Substitutions in a nanobody against YybR

A tyrosine at the start of a short, polar loop was the landmark of this site on YybR, a putative bacterial HTH-type transcriptional regulator. The binder was a 120-residue nanobody.

Target: MDDNLSLFGKCPVTTAQKVISGKWAIVIFYNLYSGTKRFGELQKLIPGITQAMLTSQLRSLEGYGLINRVVYPEVPPKVEYSLTEIGNKFIPVLKSLENWGSEYISYIKSEKK

Starting nanobody: QVQLQESGGGLVQAGGSLRLSCAASGSTSSILTMGWYRQAPGKEREQVAGINIYDFTRYADSVKGRFTISRDNDTVYLQMNSLKPEDTAVYYCAANAVSSRNSRRTTRYWGQGTQVTVSS

Structure prediction before any mutation:
Amino acid sequence: MDDNLSLFGKCPVTTAQKVISGKWAIVIFYNLYSGTKRFGELQKLIPGITQAMLTSQLRSLEGYGLINRVVYPEVPPKVEYSLTEIGNKFIPVLKSLENWGSEYISYIKSEKK
Amino acid sequence: QVQLQESGGGLVQAGGSLRLSCAASGSTSSILTMGWYRQAPGKEREQVAGINIYDFTRYADSVKGRFTISRDNDTVYLQMNSLKPEDTAVYYCAANAVSSRNSRRTTRYWGQGTQVTVSS
């Protein structure tokens, strides 16, 4: 465990594992890959996530430079999230995960005979 | 800087079709996503469809199967079929683009909007 953390920034697989390790990280990417979302929109689109969990996950992804947080000076203020350039480079990986997930779902269904 | 120009809105009877276009100009190589939003009177603006630089698309549940987003270079289209009165709104093109000064930042650009009115 600690050896994987010490390889951050050195081993590509360990680095990738760390930056997407949050419980909701992949699902947040899934809901941002086609454009900007407000906080409330993300919460509605991700069943089971609490406000506290979403805040924490977004802060983590922002800290890694994977998402951008923009505050618009409106009344009330609107806070929006989008993928950064490096965050967008994860999208092909996300699509591969989705494709594999579909295959695994089919596998699960066939085992229920 | 990115400028967005919409066209194709108008009045159409229920069941009809419209095709919206959004031409991007300026620093278009910095664009990461483009999409369509709509806002009906008294309602919040909502994303209708989005497309990224890998041509992966996403739609609001309310328009799936009826609307199709597509991209040709720096122009994005929204084909709207089987239109309903509930689709009446101002439709806005939007883009998210990389800041030239900081790749950890993006800027969102909006078009001026185009009215779509679906009569019964």
């Amino acid at each position: 465990m600690d050896d994987n953390l010490s390889l951050f920034g050195k081993c590509p697989v360990t680095t990738a594992q760390k930056v997407i390790s949050g419980k909701w990280a992949i699902v947040i990417f899934y809901n941002l890959y086609s454009g900007t979302k407000r906080f409330g929109e993300l919460q509605k689109l991700i069943p089971g996530i609490t406000q506290a969990m979403l805040t924490s996950q977004l802060r983590s992804l922002e800290g890694y430079g994977l998402i951008n947080r923009v505050v618009y000076p409106e009344v009330p203020p609107k806070v929006e999230y989008s993928l950064t350039e490096i965050g967008n480079k994860f999208i092909p990986v996300l699509k591969s995960l989705e494709n594999w997930g579909s295959e695994y779902i089919s596998y699960i269904k066939s085992e229920k005979k | 800087q990115v400028q967005l120009q919409e066209s194709g809105g108008g009045l159409v009877q229920a069941g009809g079709s419209l095709r919206l276009s959004c031409a991007a100009s300026g620093s278009t190589s910095s664009i990461l996503t483009m999409g369509w939003y709509r806002q009906a009177p008294g309602k919040e603006r909502e994303q209708v469809a989005g497309i990224n630089i890998y041509d992966f698309t996403r739609y609001a549940d309310s328009v799936k199967g009826r609307f199709t987003i597509s991209r040709d270079n720096d122009t994005v289209y929204l084909q709207m079929n089987s239109l309903k009165p509930e689709d009446t709104a101002v439709y806005y093109c939007a883009a998210n683009a990389v800041s030239s000064r900081n790749s950890r930042r993006t800027t969102r650009y909006w078009g001026q909007g185009t009215q779509v009115t679906v009569s019964s």

All structures were modelled, so read every binding effect as a prediction, not a measurement. Numbering is sequential along each chain, with no antibody scheme.

The nanobody's CDR2 surrounded that tyrosine, target Y33, while CDR1 and the framework lay along the loop and CDR3 reached the neighbouring strands. Substitutions are always in the binder, and "the parent" means the best design at the time.

1. The first mutant was M34Y+T106H. M34 in CDR1 grazed target S34, and T106 in CDR3 hydrogen-bonded to target N68 and S82. The pair's predicted effect was to weaken binding greatly, so the parent stayed. No reliable pose emerged to show which larger ring was responsible.

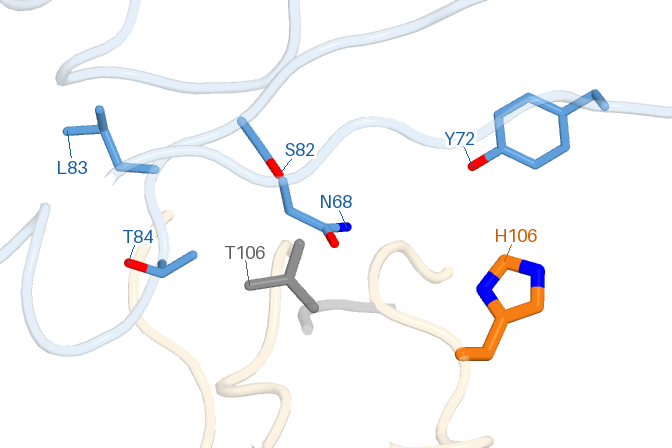
T106H overlaid on the parent's pose, with the old side chain gray, the new one orange, and target residues including N68 and S82 blue. Throughout, dashed lines are the polar contacts of just the one model drawn; a bond that most other predictions lack is treated as absent in the text.

2. T57I+R105K changed a CDR2 threonine whose backbone bonded to target Y33 and a CDR3 arginine that brushed target N68. In the model it looked neither better nor worse than the parent, which was retained. Both contacts persisted, as fits a backbone bond that needs no particular side chain.

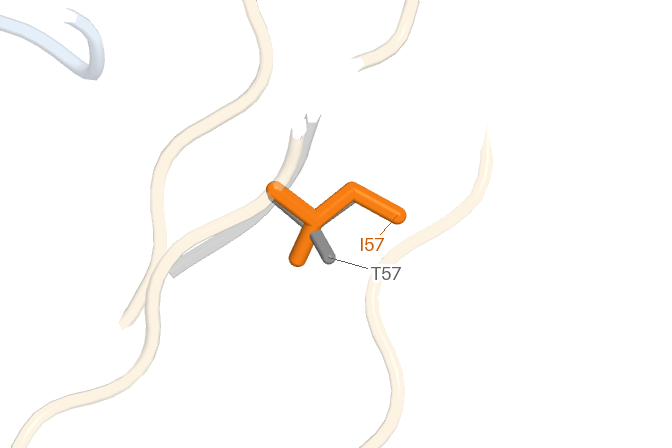
T57I, with no target residue near enough to draw.

3. I51Y+N96Y+R108Y came next. I51 skimmed target S34, N96 hydrogen-bonded to target T36, and R108 lay against T36 while forming a salt bridge with target E80. The model expected sharply diminished binding. It found no convincing pose, so crowding and loss of the charge pair were only plausible causes.

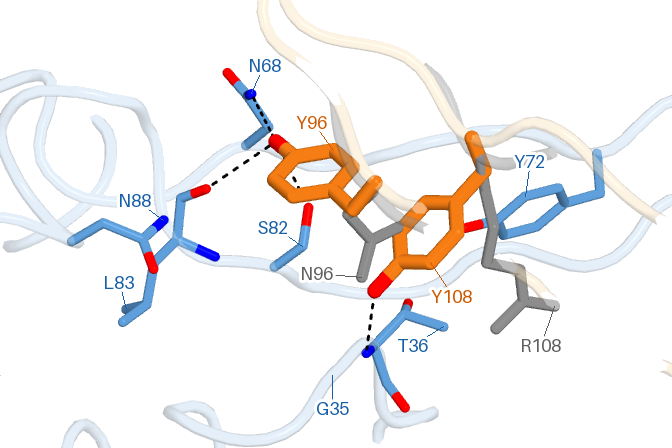
N96Y+R108Y near target G35, T36 and S82.

4. In T33V+F56M, binder T33 had rested on target S34 and G35, and F56 on target Y33, I91 and K95. The prediction suggested a more potent binder, and it became the parent. Both new residues kept those partners, and binder R58 gained packing on target S34. Flexible methionine may have fitted the largely nonpolar patch better, but neither substitution was tested alone.

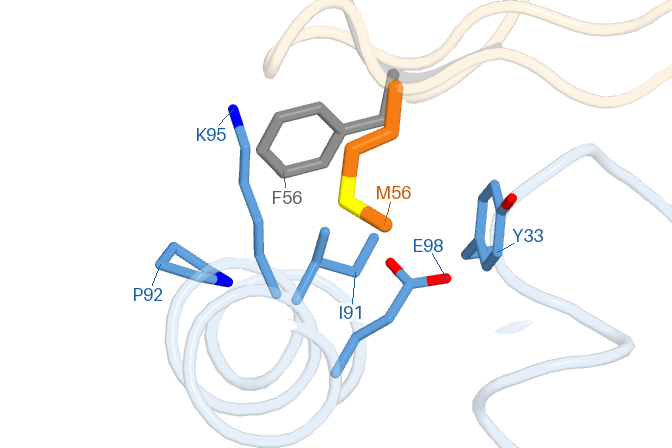
F56M among target Y33, I91, P92 and K95.

5. N52E+Y54W+R108L altered CDR2 and CDR3. N52 bonded to the backbone of target Y33 and touched I91, Y54 covered target I91 and P92, and R108 paired with target E80. Engagement was predicted to be severely impaired. No dependable pose resulted, though leucine could not have kept the salt bridge, and glutamate may have suited the nonpolar surroundings poorly.

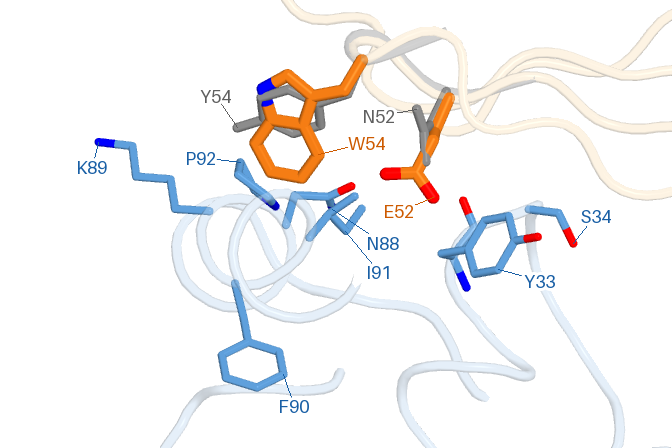
N52E+Y54W overlaid on the parent's pose, near target Y33, I91 and P92.

6. L32W+T106H replaced the CDR1 leucine lying on target E85 and N88 and the threonine bonded to target N68 and S82. The computed effect was weaker binding. W32 kept only N88, H106 had no lasting contact, and binder N52 lost its bond to the target backbone. Either ring may have been too bulky.

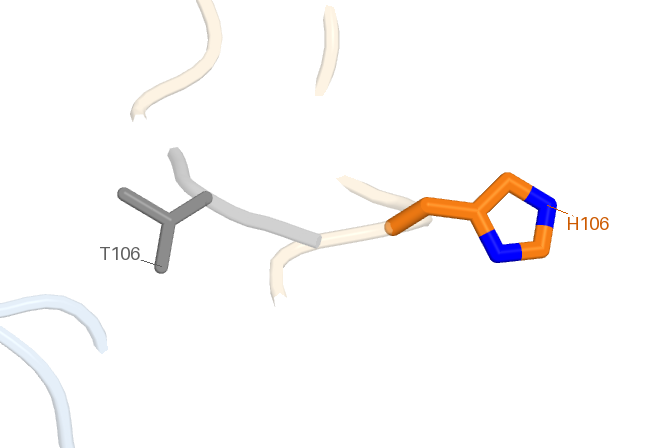
T106H with the parent overlaid on the new pose and no target residue close enough to draw.

7. L32S+G50Y+T106S changed the same two residues, plus a CDR2 glycine just touching target S34. This mutant looked like a far worse binder in the model and could not be placed with confidence. Tyrosine may not have fitted where glycine sat, although the serines also gave up nonpolar surface.

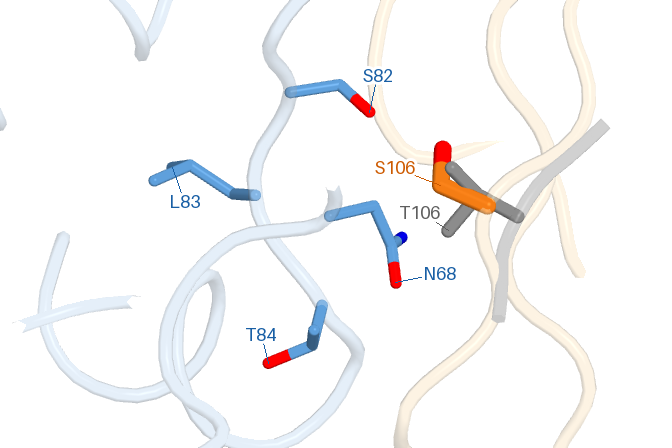
T106S beside target N68, S82 and T84.

8. In I53N+N96E, I53 in CDR2 had no regular partner, and N96 in CDR3 bonded to target T36. Expected binding was about unaltered, so the parent stayed. N53 bonded to target N88, while E96 packed on target G35 and T36 and bonded to the latter's backbone and side chain. Binder Y54 and S103 also gained contacts, but L32 left target E85. The richer contacts did not explain the flat result.

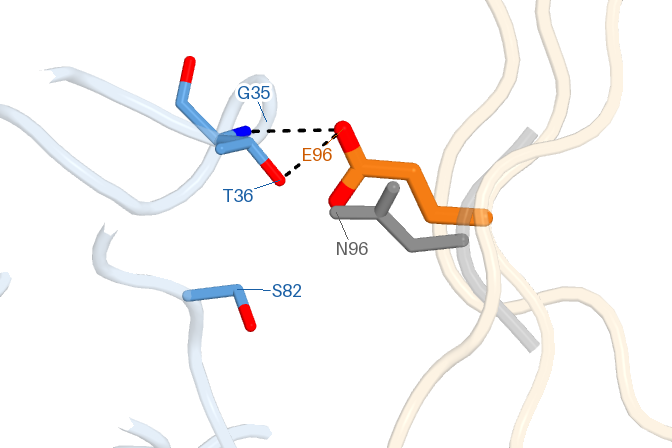
N96E with target G35, T36 and S82.

9. M56F+R58Y restored phenylalanine over target Y33, I91 and K95. It also replaced a CDR2 arginine that bonded to target N31 and the Y30 backbone and lay along Y30, Y33 and S34. The mutant was predicted to be less potent. F56 kept methionine's partners, but Y58 touched only S34, and binder N52 lost its hydrogen bond. Arginine's reach and donor groups were probably missed, though the reversion may have contributed.

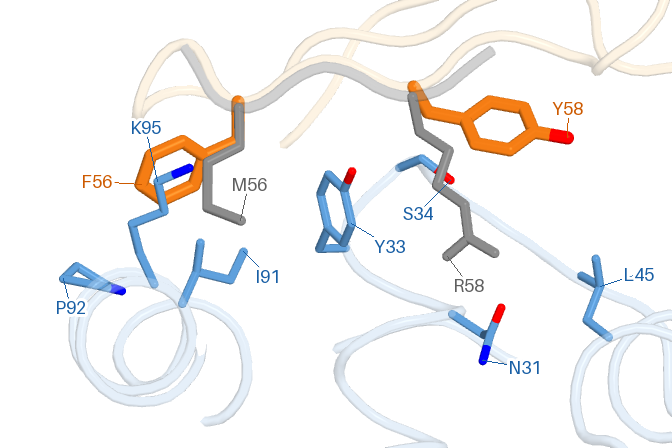
M56F+R58Y near target N31, Y33, S34 and I91.

10. V33Q+N96D+T106I changed the residues facing target S34 and G35, T36, and N68 and S82, respectively. Modelled engagement was impaired. Q33 kept its packing, D96 bonded to T36, and I106 traded hydrogen bonds for packing that extended to target T84. Binder R108 lost its salt bridge to target E80, one possible cause.

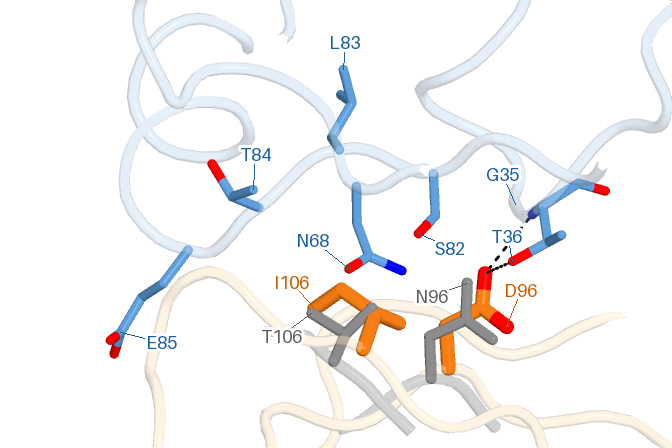
N96D+T106I with target T36, N68, S82 and T84.

11. N96Q+T106H enlarged the hydrogen-bond partners of target T36, N68 and S82. The predicted effect was much weaker binding. Q96 nevertheless bonded to T36 and S82, and H106 to S82. The cost may have arisen elsewhere, since binder R108 now sat near the similarly charged target K78 and L32 left target E85.

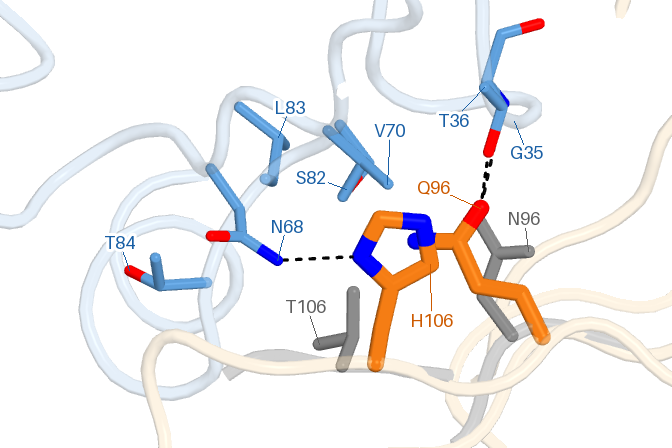
N96Q+T106H with target T36, N68 and S82.

12. N96E+V98A+T106V changed those same partners along with V98, which rested on target E85. The modelled mutant looked like a better binder and became the parent. E96 gripped target G35 and T36 as in mutant 8, A98 kept E85, and V106 packed on target N68 and bonded to it through its own backbone. Binder R104 gained a bond to the target E62 backbone and packing on G65. Compact side chains may have let CDR3 settle, but the credit could not be divided.

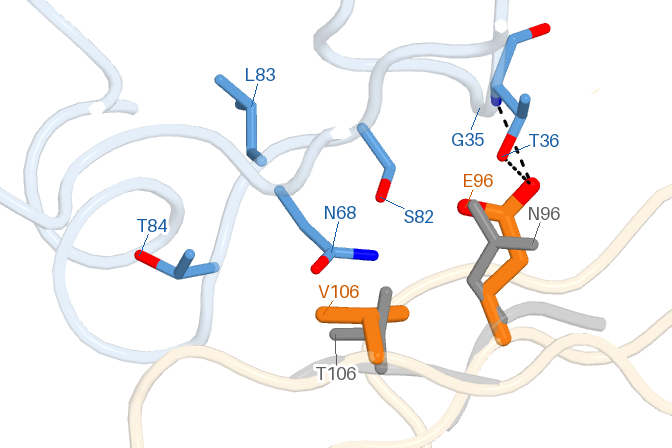
N96E+T106V with target G35, T36, N68 and S82.

13. In G50Y+Y54W+R105Y, G50 and R105 had lightly touched target S34 and N68, respectively, while Y54 covered target I91 and P92. The model expected greatly diminished binding and gave no trustworthy pose. Crowding was a reasonable guess, as G50Y and Y54W had each appeared in an earlier steep loss.

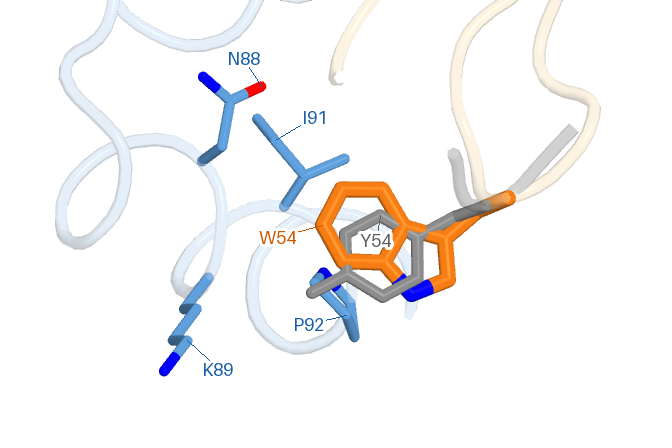
Y54W beside target N88, K89, I91 and P92.

14. L32Y+R58M+A98N replaced two residues lying on target E85 and the arginine bonded to the target Y30 backbone. The prediction pointed to a less potent binder. Y32 and N98 kept their packing, but M58 reached only target S34. Binder N52 lost its contacts and V106 its hydrogen bond. Gains at S103 and V106 apparently could not offset a loosened CDR2.

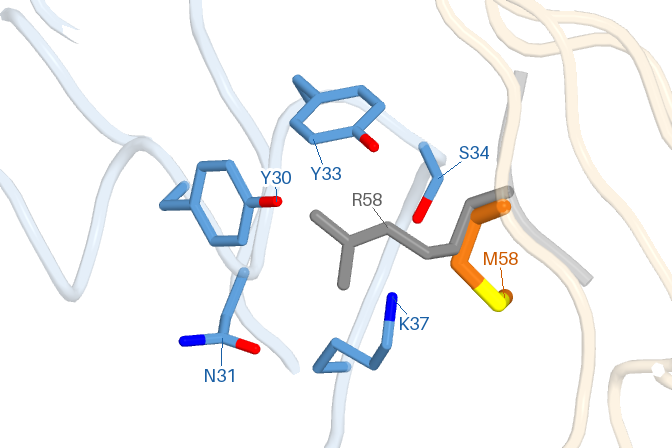
R58M near target Y30, N31, Y33 and S34.

15. L32F+G50Y replaced the leucine on target E85 and N88 and the glycine beside target S34. Engagement was predicted to be badly impaired. F32 kept leucine's partners and Y50 pressed on S34, but binder V33 lost target G35, and N52 lost target Y33 and I91. The tyrosine probably wedged its neighbours away from the loop.

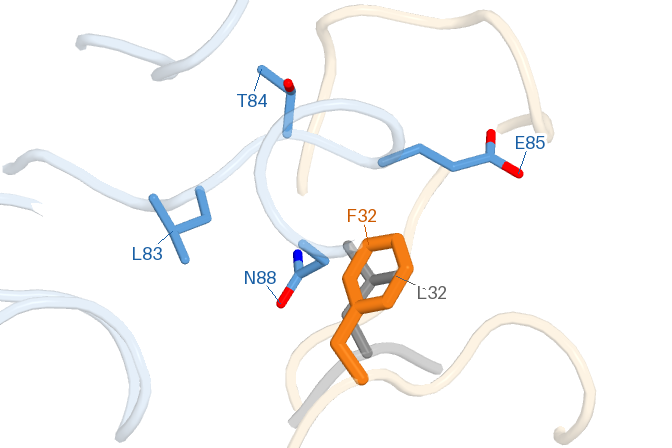
L32F beside target T84, E85 and N88.

16. I53S+S103P changed I53, which lacked a stable contact, and S103 in CDR3, which grazed target T84 and E85. The computed effect was to leave binding about as it was, and the parent stayed. The new residues were equally uninvolved, suggesting tolerant positions at the rim.

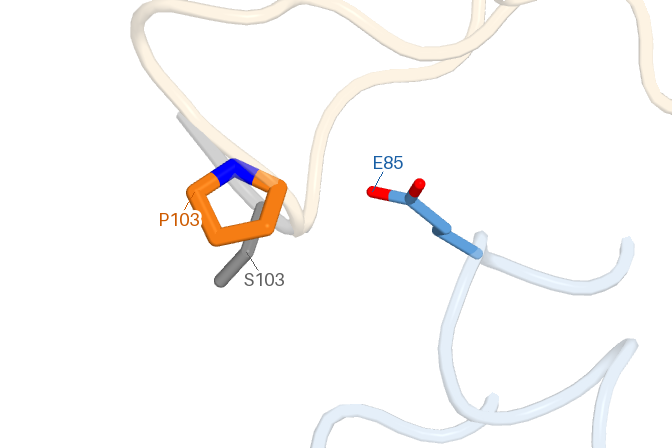
S103P next to target E85.

17. In L32Y+E96P+R105F, L32 had lain on target E85 and N88, E96 had held target G35 and T36, and R105 had brushed target N68. Expected binding fell steeply. Y32 kept its packing, but P96 hardly reached the target and F105 made no steady contact. Binder N52 and R104 also lost hydrogen bonds. Proline could not replace glutamate's bonds and may have distorted CDR3.

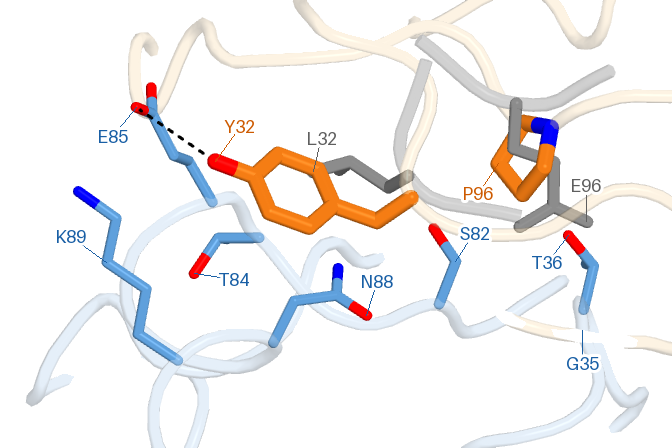
L32Y+E96P with target G35, T36, E85 and N88.

18. L32V+G50N+S103Y altered the leucine on target E85 and N88, the glycine by target S34, and the serine by target T84 and E85. The mutant was predicted to be less potent than the parent. V32 lost E85, and Y103 stayed marginal. N50 bonded to the S34 backbone, but binder Q47 lost its own bond there, and N52 and M56 lost some packing. The new bond seemed merely to displace an existing one.

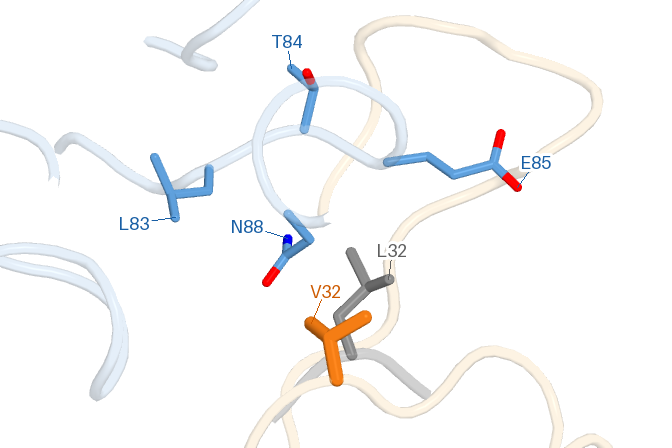
L32V beside target T84, E85 and N88.

The best design was mutant 12, carrying T33V+F56M+N96E+V98A+T106V. It was predicted to bind far better than the start, with moderate confidence in the modelled interface.

Final nanobody: QVQLQESGGGLVQAGGSLRLSCAASGSTSSILVMGWYRQAPGKEREQVAGINIYDMTRYADSVKGRFTISRDNDTVYLQMNSLKPEDTAVYYCAAEAASSRNSRRVTRYWGQGTQVTVSS

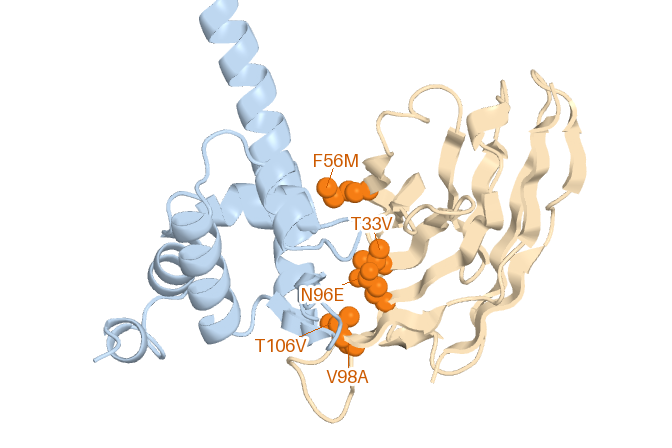
The final complex, with the target pale blue, the binder pale orange and the substituted side chains as orange spheres.

Overall, the predictions favored a binder that hydrogen-bonded to the backbone in and beside the target's loop. Binder R58, N52, Q47 and E96 did so at target Y30, Y33, S34 and T36, respectively. Around them, aromatic Y54 and flexible M56 covered the patch at target I91, while E44 and R108 supplied opposite charges for target R38 and E80. Compact nonpolar residues suited binder positions 33, 98 and 106, and no mutant replacing L32 matched its parent.

The predictions disfavored mutants with a side chain at binder position 50, histidine at 106, proline or tyrosine at 96, tryptophan at 54, or a replacement for R58 or R108. Substitutions always came in groups, so these preferences remain inferences. Across the series, keeping the polar network intact fared better in the model than adding aromatic bulk.